The target is a DUF1273 domain-containing protein from Bacillota.

Target sequence: MVCAFTGHRPEHLPWRTDETDARCAALKAVLQREVSALYQRGFSAFLCGMARGCDLYFAEAVLALRDAGELPDANLTAMLPCPSQAARWDAKTLDRYRQILARCDEVRVLEAEYSPGCMLRRNRAMVDAADVLLTVFDGSEGGTAATIRYAKRRGTEIVPVWL

Starting minibinder sequence: HPLTPRERRKQELQAEINQLQRELVGVLSKFLDVLAQQSDVRRYMPGTGAGRRRMRQLKARLRELKAEAQALAVELEAAHQEKAAL

The two are predicted to dock like this:
Amino acid sequence: MVCAFTGHRPEHLPWRTDETDARCAALKAVLQREVSALYQRGFSAFLCGMARGCDLYFAEAVLALRDAGELPDANLTAMLPCPSQAARWDAKTLDRYRQILARCDEVRVLEAEYSPGCMLRRNRAMVDAADVLLTVFDGSEGGTAATIRYAKRRGTEIVPVWL
Amino acid sequence: HPLTPRERRKQELQAEINQLQRELVGVLSKFLDVLAQQSDVRRYMPGTGAGRRRMRQLKARLRELKAEAQALAVELEAAHQEKAAL
């Protein structure tokens, strides 16, 4: 069974990029719990768009549980919209991104170059391949809301984590 | 072999968790419907008095739904914490 993820970028989070905030630690703990629960339901393939923010928390939650031996056969697949998704990111976030990619079982690059709408098409491709969408949602408009709406239209099961 | 009281409580908490998650999905669905209605107001009624009144109603509705989702999330975390402690 396949789980895709969508969630907010740091600009939408109450702690922004300050991951020392206790609320950030609480969200990361919730993500590990939900990934573990999905694995116990038979979800062993995890798809991540690797955007800044919650996507990186999700990818790290999968890897941390796998390192702990709790997901022994789980696969993490990065679904990149284009090669340049992270081209303008700061050096620390780019390094984190590269470290996660190096530990993915597969990296798929959907389009050869950036073009308008590529992020949305990447999100739809993840939902199309998924049996469940795990989402971190604060109620704001944007890519997360659009992805959830697409998943609802497709009849994909949604597991929400409300902020 | 009958369930112990601890095992029975775990089953009750799991049922509560499942119900709270269904309620959260229902709130999410309503929230997305209101967001779509806001988009329609911006598209078809920009700069009108009727559009401004409708937008205020929709914003009030979003606040109610967000509060409902937050309350459900608190209950969900409490149920998870109690179950983990058993």
């Amino acid at each position: 069974m396949v789980c895709a993820f969508t969630g907010h970028r740091p600009e939408h989070l109450p702690w922004r990029t300050d991951e020392t905030d206790a609320r950030c630690a609480a969200l990361k703990a919730v993500l590990q719990r939900e990934v573990s629960a999905l694995y116990q339901r038979g979800f062993s393939a995890f798809l991540c768009g690797m955007a800044r923010g919650c996507d990186l928390y999700f990818a790290e939650a999968v890897l941390a549980l796998r390192d702990a031996g709790e997901l022994p056969d789980a696969n993490l697949t990065a679904m990149l919209p284009c090669p340049s998704q992270a081209a303008r990111w700061d050096a620390k976030t780019l390094d984190r991104y590269r470290q996660i990619l190096a530990r993915c079982d597969e990296v798929r690059v959907l389009e050869a170059e950036y073009s308008p709408g590529c992020m949305l098409r990447r999100n739809r491709a993840m939902v199309d391949a998924a049996d469940v969408l795990l989402t971190v949602f604060d109620g704001s408009e944007g890519g997360t809301a659009a992805t959830i709406r697409y998943a609802k239209r497709r009849g994909t099961e949604i597991v929400p984590v409300w902020l | 072999h009958p369930l112990t009281p601890r095992e029975r409580r775990k089953q009750e908490l799991q049922a509560e968790i499942n119900q709270l998650q269904r309620e959260l999905v229902g709130v999410l669905s309503k929230f997305l419907d209101v967001l779509a209605q806001q988009s329609d107001v911006r598209r078809y009624m920009p700069g009108t008095g009727a559009g401004r009144r409708r937008m205020r109603q929709l914003k009030a509705r979003l606040r109610e739904l967000k509060a409902e989702a937050q309350a459900l999330a608190v209950e969900l975390e409490a149920a998870h914490q109690e179950k983990a402690a058993l």

All structures and changes in binding described here come from computer prediction, not from laboratory measurement.

## Variant 1: L35I

With the starting design as the reference, what does L35I do?

The edit is computed to be unfavorable. Leu35, on the binder's first helix, rests against the target's loop residue Glu141. Isoleucine branches closer to the backbone and may fit less well, but the variant cannot be placed reliably on the target, so its contacts are unknown.

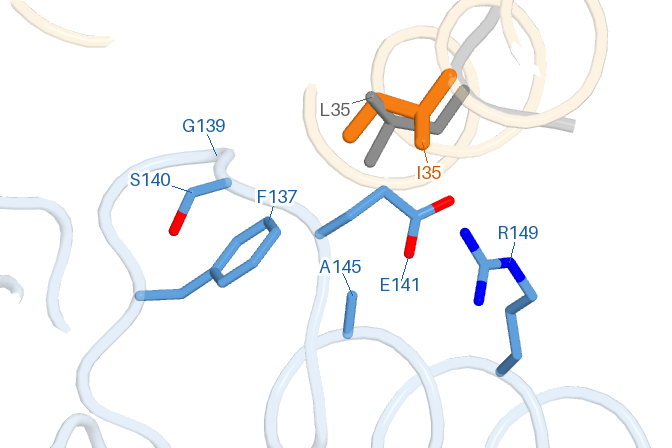
L35I near target Phe137, Glu141 and Arg149, with the old side chain in gray, the new one in orange and target residues in blue. Throughout, dashed lines are the polar contacts of just the one model drawn; the text counts only contacts that most of the models share.

## Variant 2: S29E

How does S29E, on the first helix, affect binding?

It is expected to hurt. Binder Ser29 hydrogen-bonds to target Lys152. Glutamate could in principle pair with that lysine, but the modelled complex is too uncertain to explain the result.

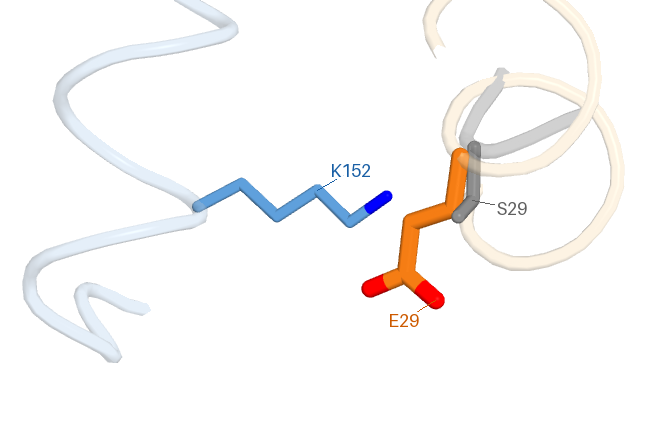
S29E beside target Lys152.

## Variant 3: A36D

What follows from placing an acid further along that helix with A36D?

The edit is computed to be strongly favorable, and this variant becomes the reference. Binder Ala36 has no consistent partner, whereas Asp36 forms a salt bridge with target Arg149. Binder Leu32 loses its contact with that arginine, and binder Gln70 gains a hydrogen bond to the backbone of target Leu163. The new charge pair at a previously unused position probably accounts for the gain.

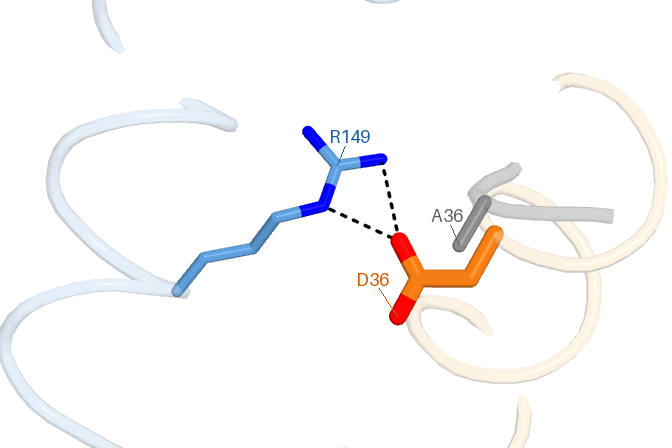
A36D beside target Arg149.

## Variant 4: H80A

What is the effect of H80A, on the binder's second helix?

Predicted binding is essentially unchanged, and the reference keeps His80. Histidine and alanine both lie against target Arg33, which suggests that the ring itself adds little.

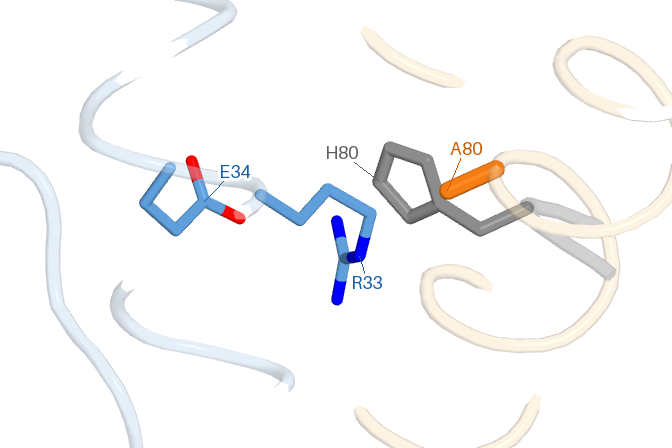
H80A near target Arg33 and Glu34.

## Variant 5: L24W and F31Y

How do L24W and F31Y, both on the first helix, fare together?

They are expected to hurt badly. Binder Leu24 touches target Trp162, and Trp24 also reaches Pro160 and Val161 on the same target strand. Binder Tyr31 keeps the phenylalanine's contacts with target Phe137, Gly139 and Trp162, adding a hydrogen bond to that glycine's backbone. However, binder Leu28 loses target Ile158, and binder Gln70 loses its hydrogen bond. The added bulk may disturb the neighboring fit, though neither edit can be singled out.

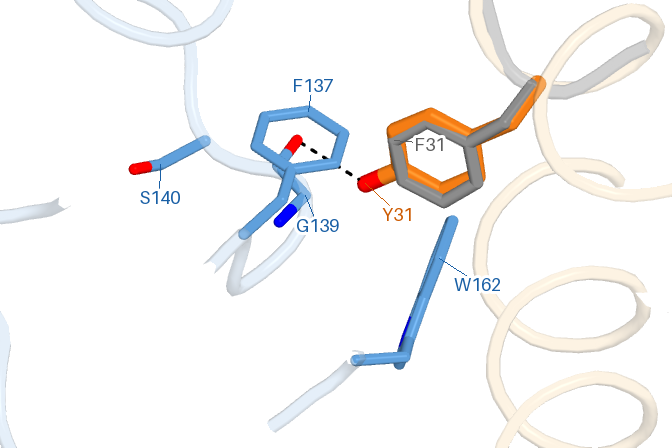
F31Y among target Phe137, Gly139 and Trp162.

## Variant 6: S29D and Q70R

What happens when S29D is combined with Q70R?

The pair is computed to be highly unfavorable. Binder Asp29 replaces the serine's hydrogen bond to target Lys152 with a salt bridge. On the binder's second helix, Arg70 only grazes target Leu163, giving up the glutamine's hydrogen bond to its backbone. Either edit could be responsible, and a new salt bridge evidently does not guarantee a predicted gain.

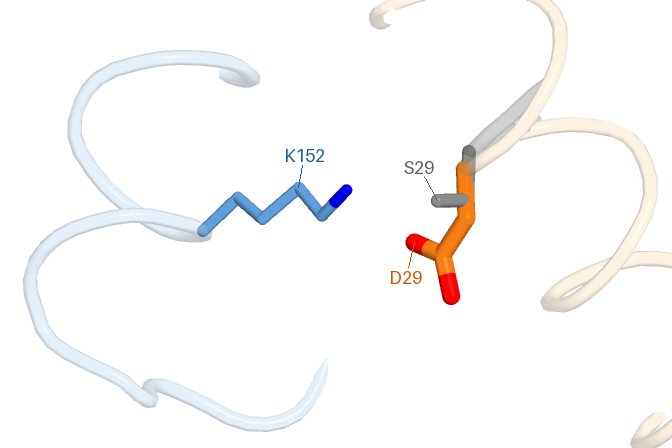
S29D beside target Lys152.

## Variant 7: D33E and H80D

Where do D33E and H80D, one on each helix, leave the design?

Together they are expected to hurt a great deal. Binder Asp33 forms a salt bridge with target Lys152, which the longer Glu33 does not maintain. Binder Asp80 trades the histidine's contact with target Arg33 for a place near target Glu34, where like charges probably repel. Elsewhere, binder Leu32 regains target Arg149, while binder Phe31 loses target Phe137.

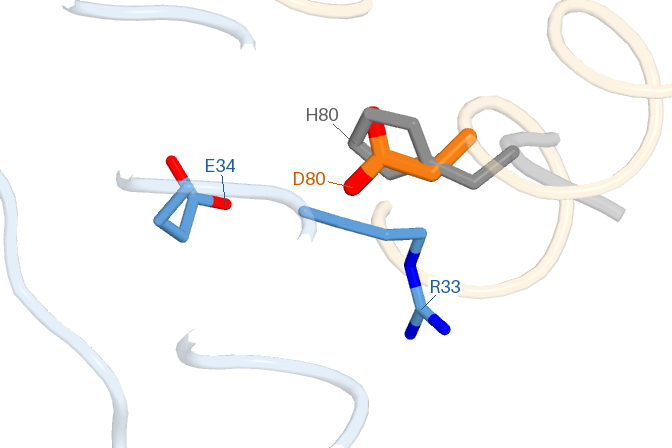
H80D near target Arg33 and Glu34.

## Variant 8: E77L and H80S

What do E77L and H80S, on the second helix, do to binding?

This combination is computed to be unfavorable. The salt bridge from binder Glu77 to target Arg33 gives way to a glancing contact from leucine, and binder Ser80 has no lasting hold on that arginine. Since H80A is neutral, the lost charge pair is the likelier cause, although serine may not behave like alanine.

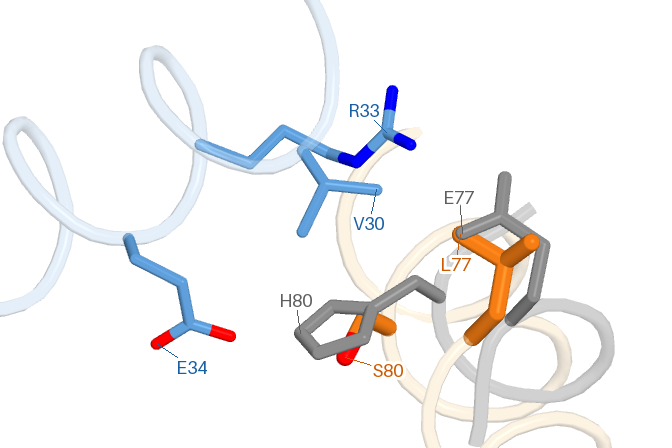
E77L and H80S near target Val30, Arg33 and Glu34.

## Variant 9: L28F

How does the reference respond to L28F, on the first helix?

The edit is expected to hurt severely. Binder Leu28 sits in a hydrophobic patch formed by target Phe137, Ile148, Ile158, Pro160 and Trp162, and phenylalanine touches the same residues. Only the hydrogen bond from binder Gln70 to target Leu163 disappears. The ring may shift how the binder sits, but the contacts do not clearly explain so large an effect.

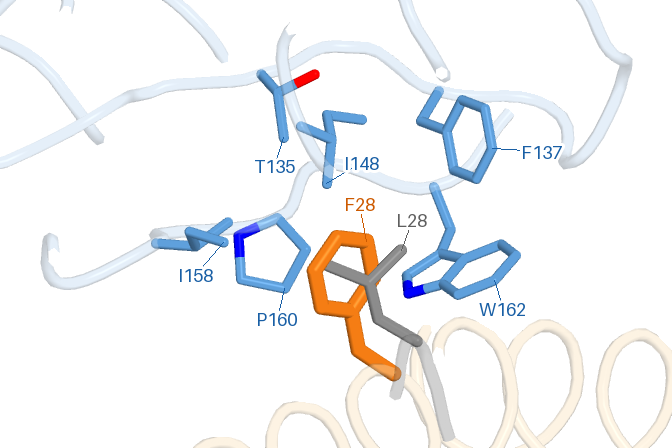
L28F among target Phe137, Ile148, Ile158, Pro160 and Trp162.

## Variant 10: L24F and A69V

What comes of enlarging a side chain on each helix with L24F and A69V?

The result is computed to be strongly unfavorable. Both binder positions keep their contact with target Trp162, and Phe24 adds target Pro160. Binder Leu32 gains target Phe137, but binder Leu28 loses target Ile148, Ile158 and Trp162. Crowding around the tryptophan may lift that leucine out of its patch.

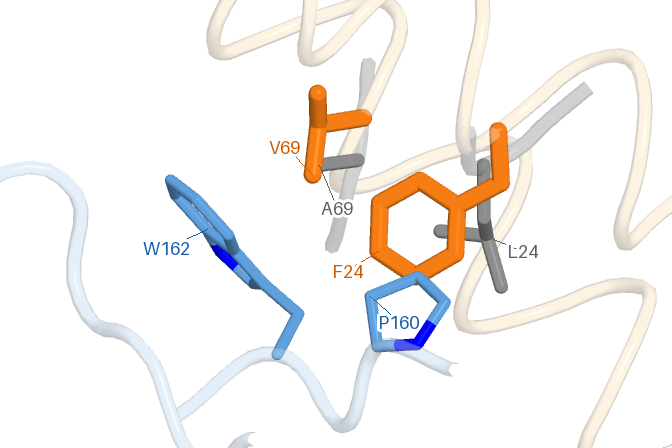
L24F and A69V beside target Pro160 and Trp162.

## Variant 11: L24F

What does L24F do by itself?

Alone, it is again expected to hurt greatly, so the previous loss does not require A69V. Binder Phe24 touches target Pro160 as well as Trp162, and binder Leu32 regains target Arg149. Yet binder Phe31 loses target Phe137, and binder Lys66 and Gln70 lose hydrogen bonds to the target backbone at Asp138 and Leu163, respectively. A ring here seems to gain local contact at the expense of the wider fit.

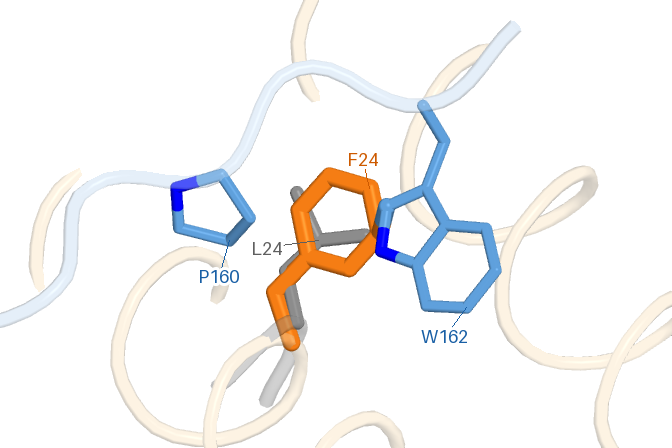
L24F beside target Pro160 and Trp162.

## Variant 12: L24F and E77Q

How does L24F fare alongside E77Q?

This pair is also computed to be highly unfavorable. Binder Gln77 hydrogen-bonds to target Arg33 in place of the salt bridge, and binder Phe24 again spans target Pro160 and Trp162. Binder Leu28, Phe31 and Lys66 each lose a contact. Because L24F alone is so costly, the effect of E77Q cannot be separated out.

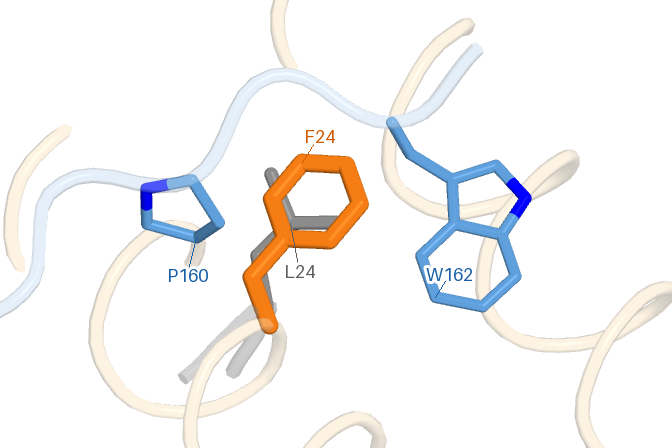
L24F with target Pro160 and Trp162.

## Variant 13: L24D and L35I

What is the outcome of pairing L24D with L35I?

The edits are expected to hurt. Binder Asp24 touches target Pro160 and exchanges the leucine's nonpolar contact with target Trp162 for a hydrogen bond, while binder Lys66 comes against that tryptophan. Binder Ile35 still meets target Glu141. Partly burying a charge at position 24 may be costly, but L35I is unfavorable in the starting design and could explain the loss too.

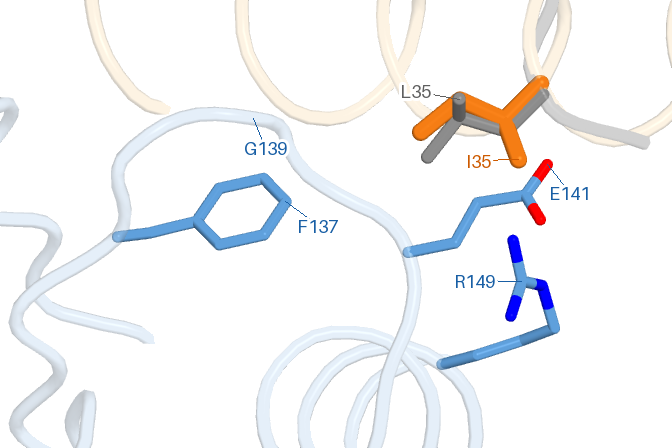
L35I near target Phe137, Gly139, Glu141 and Arg149.

## Variant 14: H80E

How does H80E compare with the reference?

It is computed to be unfavorable. Binder His80 leans on target Arg33, whereas Glu80 lies close to target Glu34. Binder Leu32 regains target Arg149, to no net benefit. With alanine tolerated at position 80, repulsion between the acids is a better explanation than loss of the ring.

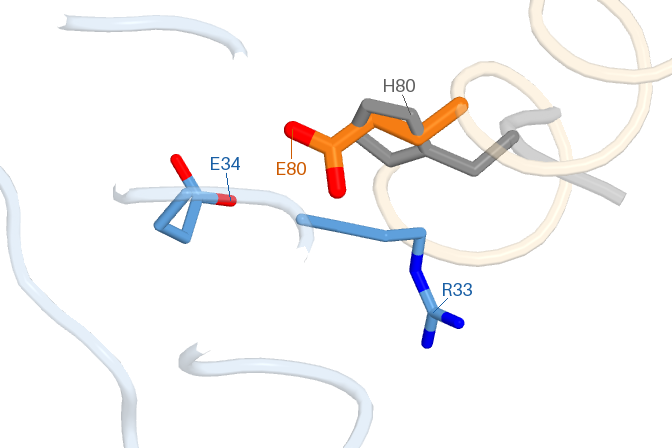
H80E near target Arg33 and Glu34.

## Variant 15: D33E and Q70M

What happens when D33E comes with Q70M?

The pair is expected to help, and both edits join A36D in the new reference. Binder Glu33 again gives up the salt bridge to target Lys152. Binder Met70 replaces the glutamine's hydrogen bond with nonpolar contact against target Trp162 and Leu163, and binder Lys66 now bonds to that leucine's backbone. A flexible hydrophobic chain plausibly suits this spot, although no variant tests either edit alone.

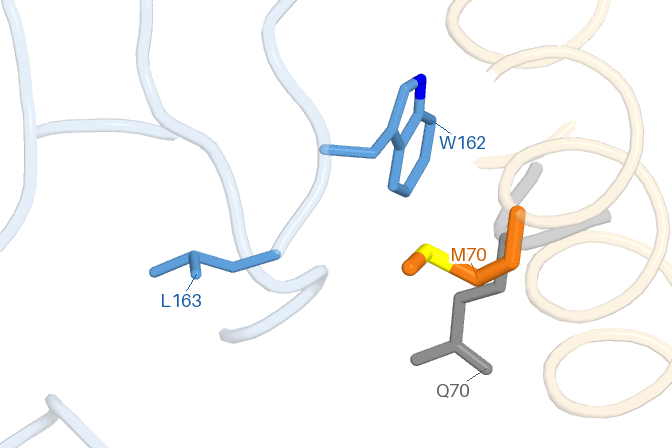
Q70M beside target Trp162 and Leu163.

## Variant 16: Q21K and L28F

What do Q21K and L28F, both on the first helix, do to this reference?

Together they are computed to be favorable, and the variant becomes the reference. Binder Gln21 hardly reaches target Glu34, whereas Lys21 forms a salt bridge with it and lies along target Pro160. Binder Phe28 keeps target Phe137 and Trp162, exchanging target Ile148 and Ile158 for Pro160. Binder Leu24, Val25 and Leu32 gain contacts, while binder Lys66 loses its backbone hydrogen bonds and binder Met70 leaves target Leu163.

L28F alone is strongly unfavorable in the earlier reference. Lys21 may outweigh that cost, or the changed surroundings may accommodate the ring; the variants do not distinguish these possibilities.

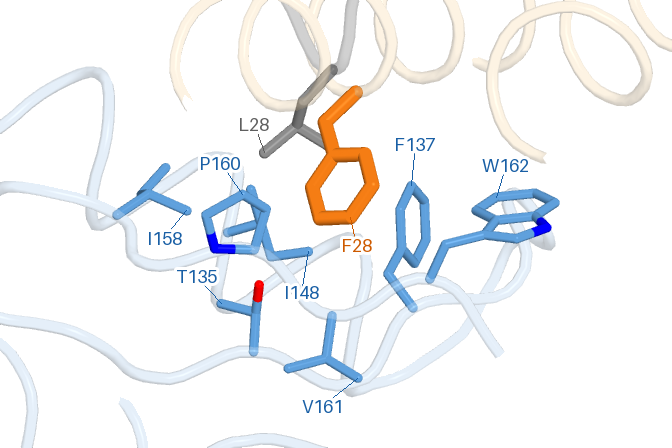
L28F among target Phe137, Ile148, Ile158, Pro160 and Trp162.

## Variant 17: M70Q and H80T

What results from combining M70Q with H80T?

The computed effect is neutral, so neither edit is kept. Binder Met70 by now only brushes target Trp162, and Gln70 hydrogen-bonds to it. Binder Thr80 stays against target Arg33 but lacks the hydrogen bond that histidine makes in this reference. The effects may both be small, or they may cancel.

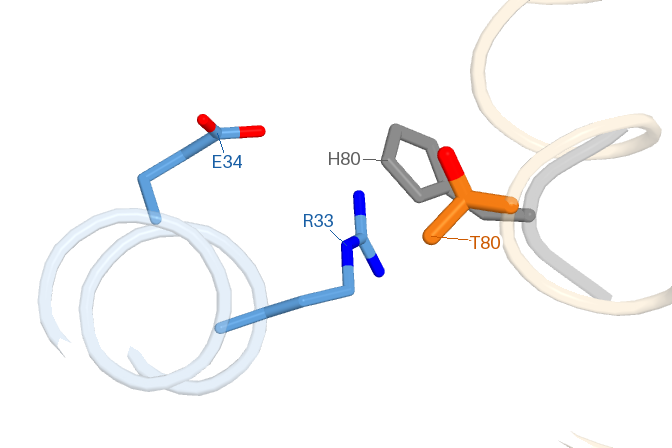
H80T near target Arg33 and Glu34.

## The overall design

The best design is variant 16, which carries Q21K, L28F, D33E, A36D and Q70M. It is predicted to bind far better than the starting design, with a confidently modelled interface.

Final sequence: HPLTPRERRKQELQAEINQLKRELVGVFSKFLEVLDQQSDVRRYMPGTGAGRRRMRQLKARLRELKAEAMALAVELEAAHQEKAAL

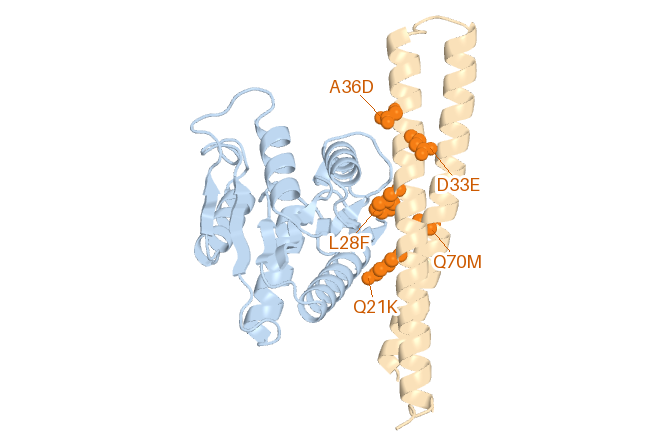
The final complex, with the target in pale blue, the binder in pale orange and side chains that differ from the start as orange spheres.

## What this target wants from a binder

The predictions favor a hydrophobic face on the binder's first helix. Binder Leu24, Val25, Phe28 and Phe31 cover the target's strand residues Phe137, Ile158, Pro160 and Trp162. Binder Leu32 meets the target helix around Ile148, and binder Leu35 meets the loop at target Glu141. On the second helix, binder Lys66, Ala69 and Ala73 close around target Trp162, and position 70 appears to accept methionine or glutamine.

Around this core, the predictions favor complementary polar partners. The clearest is binder Asp36 with target Arg149. The best design also pairs binder Lys21 with target Glu34, binder Glu77 with target Arg33, and binder Ser29 with target Lys152. Binder position 80 tolerates histidine, alanine and, alongside M70Q, threonine.

The predictions argue against aromatic rings at binder position 24, acids at 29 or 80, and isoleucine at 35. Phenylalanine at 28 is favored only in combination with other edits, so added bulk in the core is best judged by its modelled effect on the whole interface.